# Side-chain replacements in a minibinder for a Clostridium collagen binding domain-containing protein

The target is a collagen binding domain-containing protein from Clostridium, and the sequence used may represent one domain of it. The site is made largely of loops, with short stretches of helix and strand, and it faces the two helices of a 71-residue minibinder. All structures and binding outcomes here come from computation, and none is an experimental measurement.

Target sequence: MNNPIILPSLPATVSVPVKLISKTGTYDEANKKINWTITVNESGRTIDNAVVTDTIPAGLKLDPETIKVGDTSESADAAAPTTVSYTFTDYATESTFSHSLGKITGPRVIKFSTAVNPEVYNHNNEKDNQYINTAYINGSGILDESGTGKGTPGTGTVPVPTSIISKSGSYDASAVLLPGQLL

Starting binder: MSEEEQELLRDIQQISRRLQQAYLRVASKTSDPEERRRAYEIYEAPDNRYWAEYFRKRREIRRRQRERERQ

Each variant makes a few replacements in the template, the best binder so far, and is compared with it. The starting binder is the first template.

## Contacts around target E65 and K61

The variant L24→A/R36→Y underperforms in silico. In the template, L24 on helix 1 rests against target Y86, and R36 on helix 2 forms a salt bridge with target E65. The variant has no reliable pose, plausibly because alanine offers less nonpolar surface and tyrosine cannot supply a positive charge.

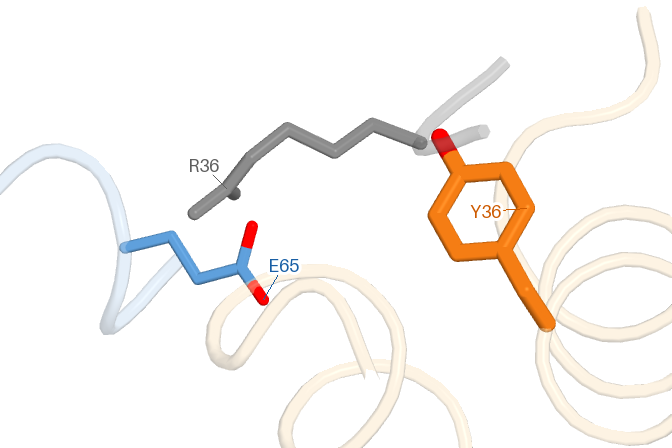
R36→Y near target E65, overlaid on the template's pose, with the old side chain gray, the new one orange and target residues blue. Only one of the repeated predictions is pictured each time, with dashes for its possible hydrogen bonds; the description keeps to bonds found in a majority of the models.

With R17→F/D47→W, predicted affinity falls. Binder R17 lies against target F88, while D47 pairs with target K61. The model cannot place the variant with confidence. Tryptophan is bulky and uncharged, so loss of the K61 salt bridge is one possible cause, though the effect of F17 cannot be separated from it.

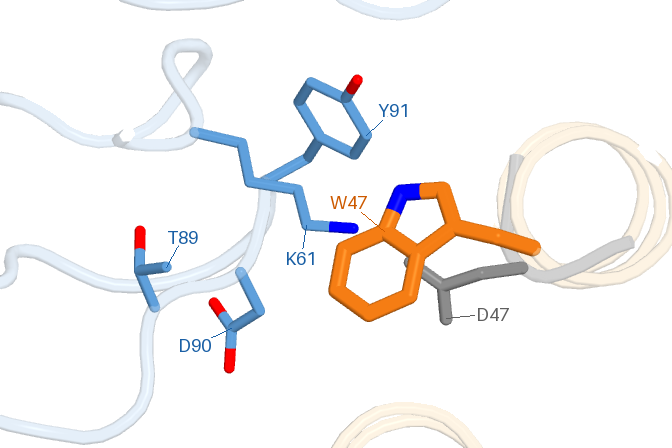
D47→W overlaid on the template's pose, near target K61, D90 and Y91.

Y40→F/A52→V outperforms the template in silico by a wide margin. On helix 2, Y40 has no lasting contact, whereas F40 packs against target D63, P64 and E65. A52 only grazes target N117 and E119, while V52 packs against E119. Binder R37 also gains a salt bridge with target D63. Removing a hydroxyl may let the ring settle closer, and valine adds nonpolar bulk, but neither replacement is tested alone. This variant becomes the template.

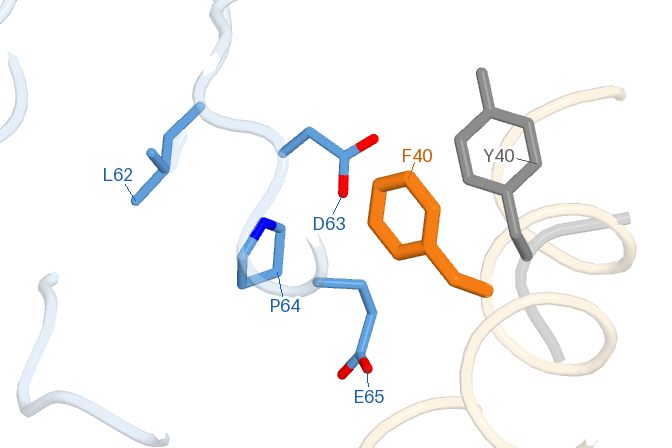
Y40→F beside target D63, P64 and E65, with the old binder overlaid on the new pose.

## The target's F88 and E119 regions

Q20→S/E35→I is much less likely to bind, by the model. Q20 on helix 1 lies against target F88 and hydrogen bonds to the backbone of T89, while binder E35 has no consistent partner. No dependable pose emerges. Serine is probably too short to keep the contacts that glutamine makes.

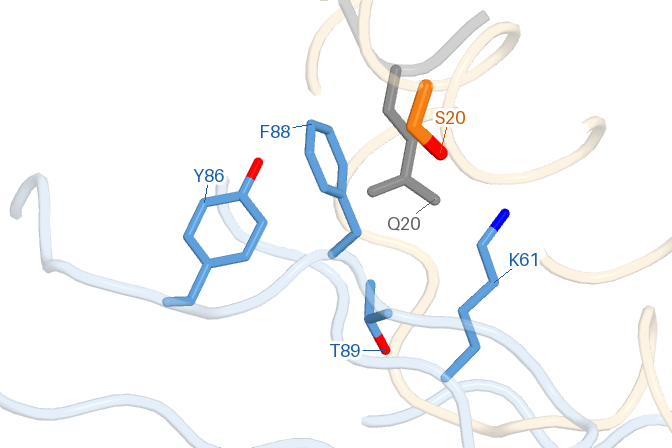
Q20→S overlaid on the template's pose, near target Y86, F88 and T89.

Predicted affinity falls sharply for E44→V/V52→L/R58→Q, all on helix 2. In the template, V52 packs against target E119, while E44 and R58 only brush target K61 and H123, respectively. Leucine may crowd the space that valine fills, but the variant's placement is too uncertain to confirm this.

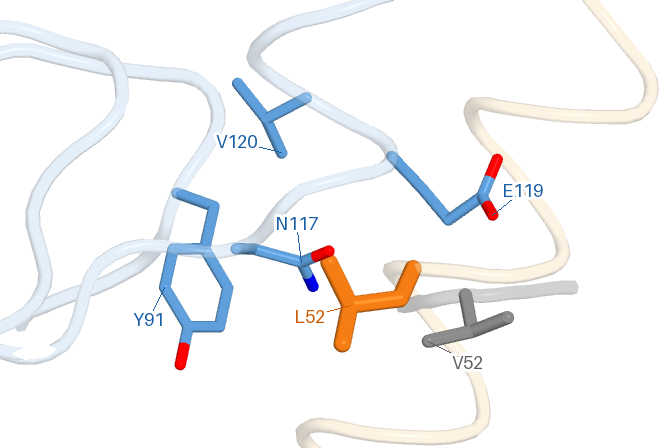
V52→L overlaid on the template's pose, near target Y91, N117, E119 and V120.

Predicted affinity rises with Q20→F/P33→K/Y50→L. F20 gives up the hydrogen bond to target T89 but packs against both Y86 and F88, a pair of rings well suited to an aromatic partner. K33 loses the proline's contact with target P81, and position 50 has no regular contact before or after. The added aromatic packing is the most visible explanation, although it is not isolated. All three replacements are carried forward.

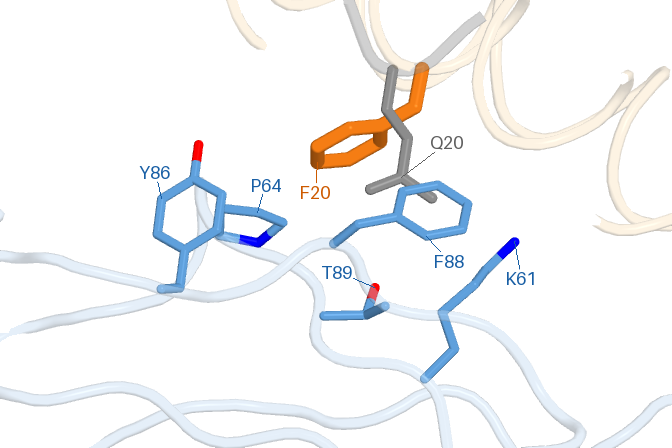
Q20→F with target Y86, F88 and T89.

## Helix 1 and the charged contacts of helix 2

S16→R/R36→L underperforms badly in silico. The small S16 on helix 1 sits against target F88, and R36 both packs and pairs with target E65. The variant finds no convincing pose. Arginine may be too large for position 16, and leucine cannot keep the salt bridge.

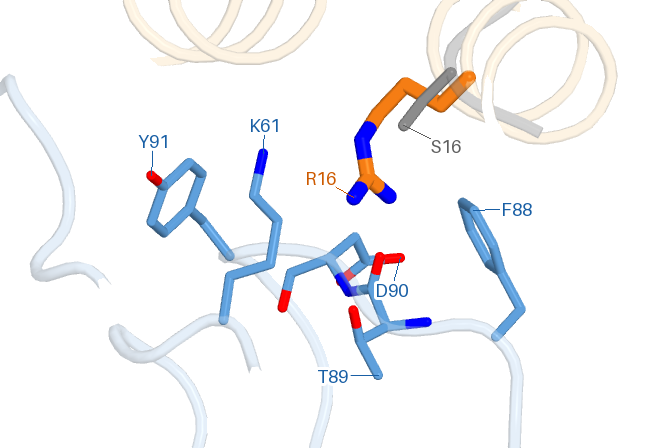
S16→R overlaid on the template's pose, near target F88, T89 and D90.

For S16→E/R37→H, the model makes binding far less likely. Besides enlarging the side chain next to target F88, this variant removes the arginine that pairs with target D63. R37 also lies near the like charge of target K33, but any relief of that repulsion does not yield a trustworthy pose. Histidine, shorter and mostly neutral, is probably a poor partner for D63.

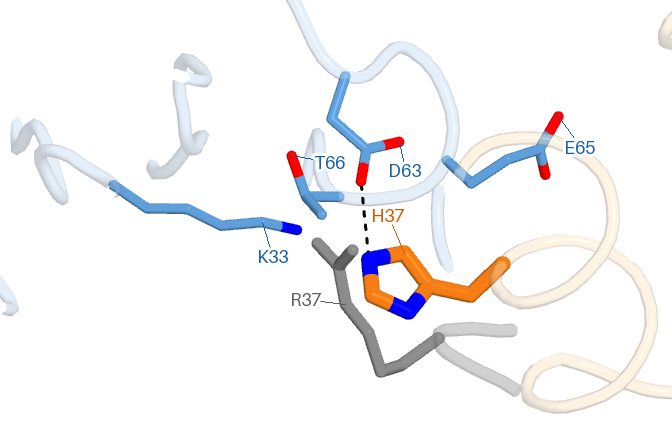
R37→H with target K33, D63 and E65.

F20→Y/D47→E lowers predicted affinity. Y20 still packs against target Y86 and F88 and adds a hydrogen bond to Y86. E47 touches target K61 but no longer forms the salt bridge that D47 makes. The longer side chain may misplace its carboxylate, or the new hydroxyl may be costly to bury. The template is unchanged.

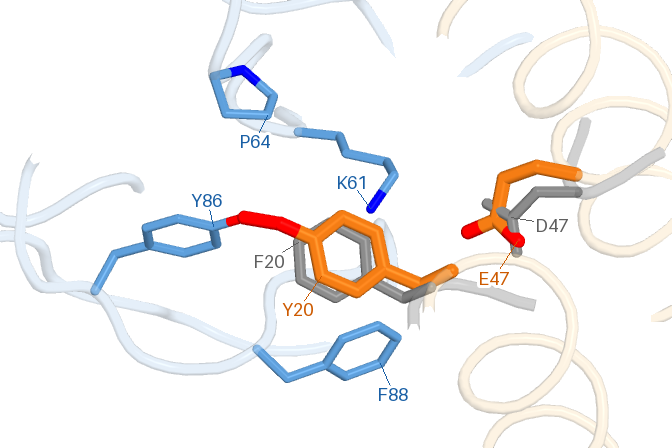
F20→Y and D47→E with target K61, Y86 and F88.

The variant E44→M/Q65→E outperforms the template in silico. E44 makes only glancing contact with target K61 and A115, whereas M44 packs against K61, perhaps because flexible methionine can follow the lysine's hydrocarbon stem. Binder position 65 has no persistent contact in either form, and binder Y54 gains packing against target A92. The contacts point to position 44 without proving it responsible. This variant becomes the template.

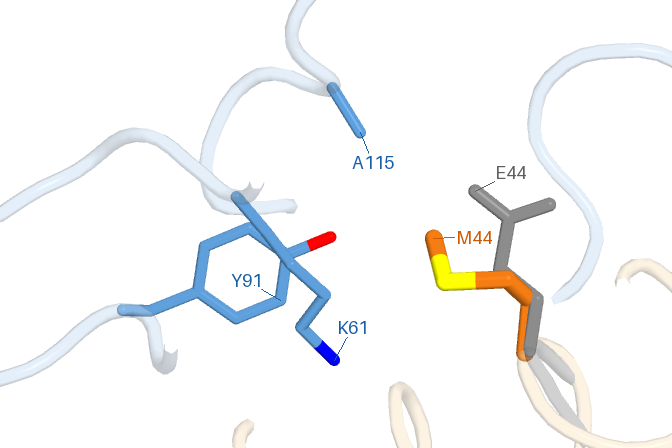
E44→M near target K61, Y91 and A115, with the old binder overlaid on the new pose.

## The target loop from Y86 to T93

With L9→F/S16→F, predicted affinity drops steeply. On helix 1, L9 lies at the fringe of target A92 and T93, and S16 meets F88. Although phenylalanine can stack with another ring, the variant has no reliable pose, which suggests too little room at one or both positions.

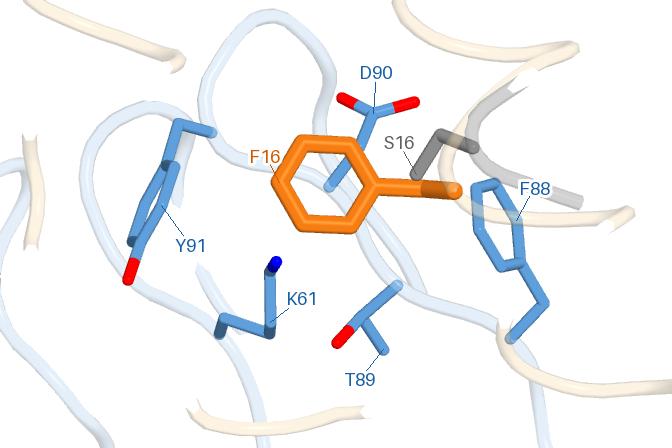
S16→F overlaid on the template's pose, near target F88, T89 and D90.

P46→S/N48→L is far less likely to bind, according to the model. Binder P46 makes no sustained contact, but N48 on helix 2 hydrogen bonds to target Y91 and packs against Y91 and P118. The variant cannot be placed with any certainty. Leucine is similar in size to asparagine but cannot form that hydrogen bond, and removing the proline may also alter the helix.

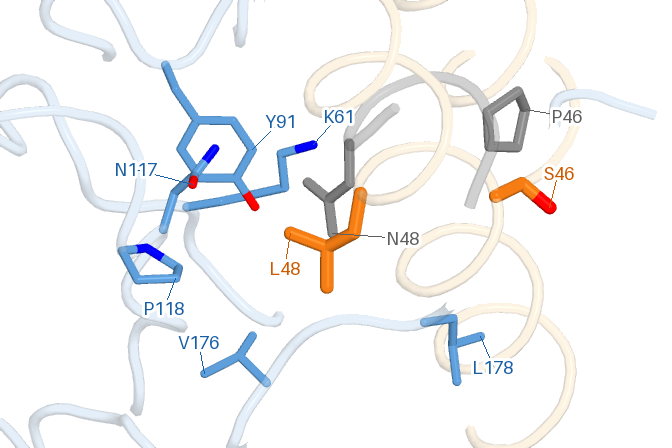
N48→L and P46→S with target Y91, N117 and P118.

A large fall in predicted affinity follows S16→L/F20→K. In the template, S16 touches target F88 and F20 now spans Y86, T87 and F88. The variant's pose is unresolved. Lysine trades a flat ring for a flexible, charged chain. Position 16 has also fared poorly with positive, negative, aromatic and aliphatic side chains, which suggests a size limit, though each came with another replacement.

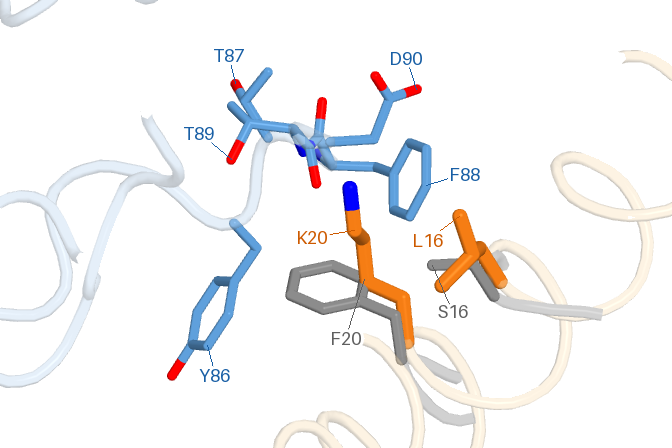
F20→K and S16→L overlaid on the template's pose, near target Y86, T87 and F88.

F20→Y/Y23→W also underperforms heavily in silico. F20 covers target Y86 through F88, while Y23, a turn further along helix 1, packs against target P64 and E65 and hydrogen bonds to E65. No confident placement is found. Y20 keeps its packing when paired with E47, so the larger loss here may reflect tryptophan's bulk and the missing hydroxyl at position 23.

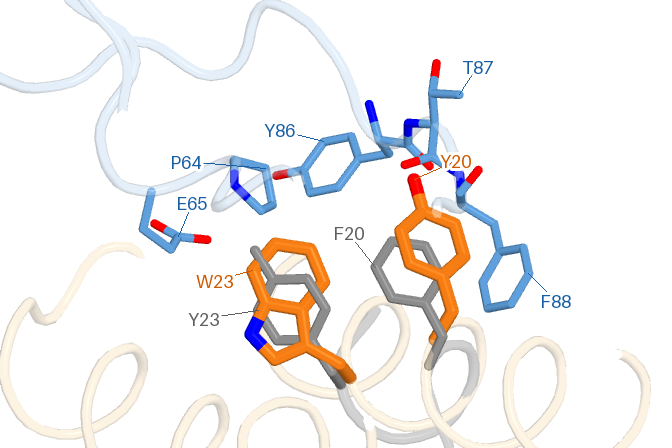
F20→Y and Y23→W overlaid on the template's pose, near target P64, E65, Y86 and F88.

## The P64 patch and the rim of the site

Predicted affinity is much lower for A27→Y/F40→R/R59→S. In the template, A27 on helix 1 skims target E65 and Y86, F40 packs against target D63 and P64, and R59 pairs with target E119. The variant has no dependable pose. Crowding at position 27, loss of the ring at 40 and loss of the charge at 59 could each contribute.

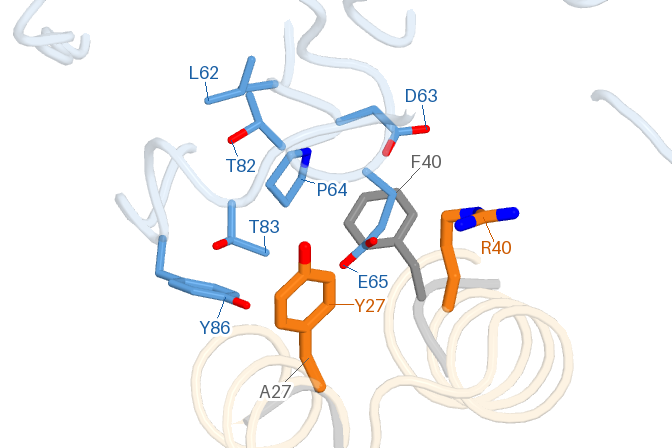
F40→R and A27→Y overlaid on the template's pose, near target D63, P64, E65 and Y86.

L24→K/E41→K makes binding much less likely, by the model. L24 packs against target Y86 and E41 just reaches target L177, but neither lysine holds a contact. The binder shifts, and S16, F20 and Y54 lose their packing against target F88, T87 and A92, respectively. Together with the L24→A variant, this suggests that position 24 needs a sizeable nonpolar side chain.

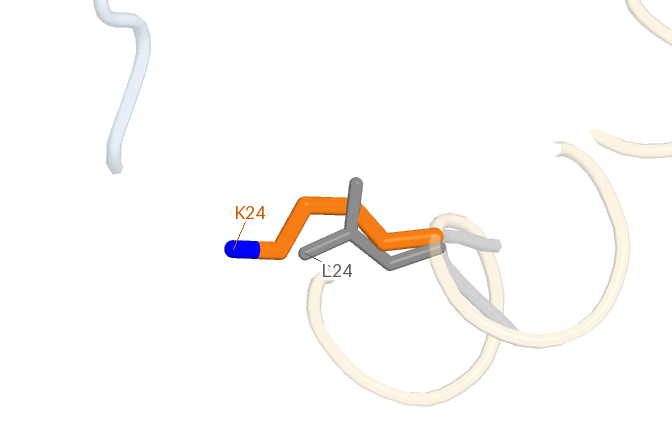
L24→K, with the old binder overlaid on the new pose and no target residue close enough to be drawn.

A45→Q/R49→L/V52→A leaves predicted affinity essentially unchanged. On helix 2, Q45 loses the alanine's packing against target L177, and L49 loses a marginal contact with L178. Position 52 moves from touching target P118 as valine to touching E119 as alanine. Binder R59 gains a hydrogen bond to target H123, while F55 loses contact with N117. These changes may offset one another, and valine appears dispensable in this setting. The template is retained.

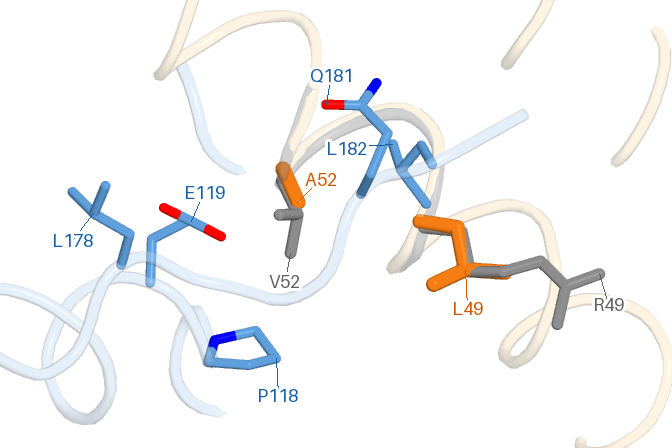
V52→A and R49→L with target P118, E119 and L178.

A27→P/A45→S underperforms by a wide margin in silico. A27's light contacts with target E65 and Y86 disappear, as does A45's packing against target L177. The pose moves, separating binder F20 from target T87 and binder Y23 from target P64 and E65. Proline lacks the backbone amide hydrogen that a helix uses, so it may distort helix 1 near these contacts.

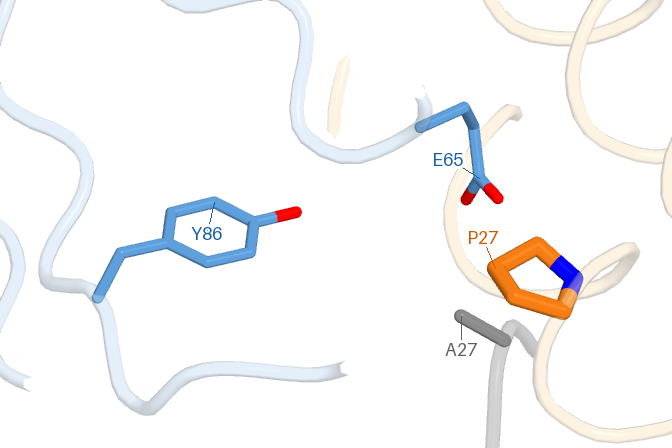
A27→P with target E65 and Y86.

## The whole interface

The best design is the template obtained with E44→M/Q65→E, carrying Q20→F/P33→K/Y40→F/E44→M/Y50→L/A52→V/Q65→E relative to the start. Its predicted affinity is far higher than the starting binder's, and its interface is modelled with confidence.

Final binder: MSEEEQELLRDIQQISRRLFQAYLRVASKTSDKEERRRAFEIYMAPDNRLWVEYFRKRREIRRRERERERQ

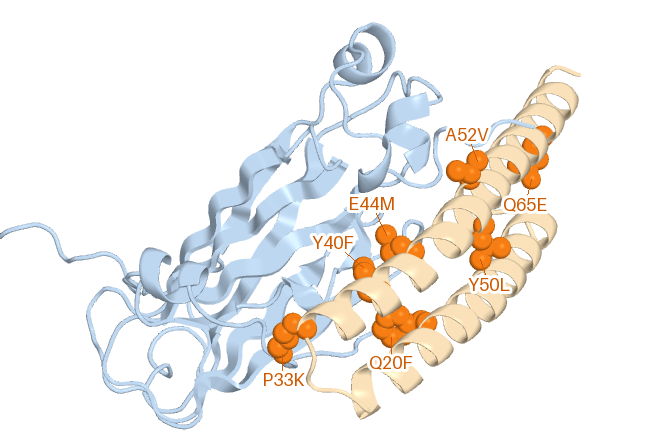
The final complex, with the target pale blue, the binder pale orange and side chains that differ from the start as orange spheres.

Because the replacements come in groups, preferences at single positions remain inferences. The predictions favor nonpolar packing at the core of the site: binder F20 and L24 against the target's Y86–F88 stretch, F40 against D63 and P64, and M44 along K61. Binder W51, Y54 and F55 cover target D90–A92 in the final model, although no variant replaces them.

Around this packing, the predictions favor matched polar partners. These are binder R36 and Y23 for target E65, R37 for D63, D47 for K61, N48 for Y91 and R59 for E119. They also favor small side chains at binder positions 16 and 27, and alanine or valine at 52. They weigh against extra bulk at 16, 23 or 27, proline at 27, lysine at 20 or 24, short side chains at 20 or 24, and replacements that give up the salt bridges or the hydrogen bond to target Y91.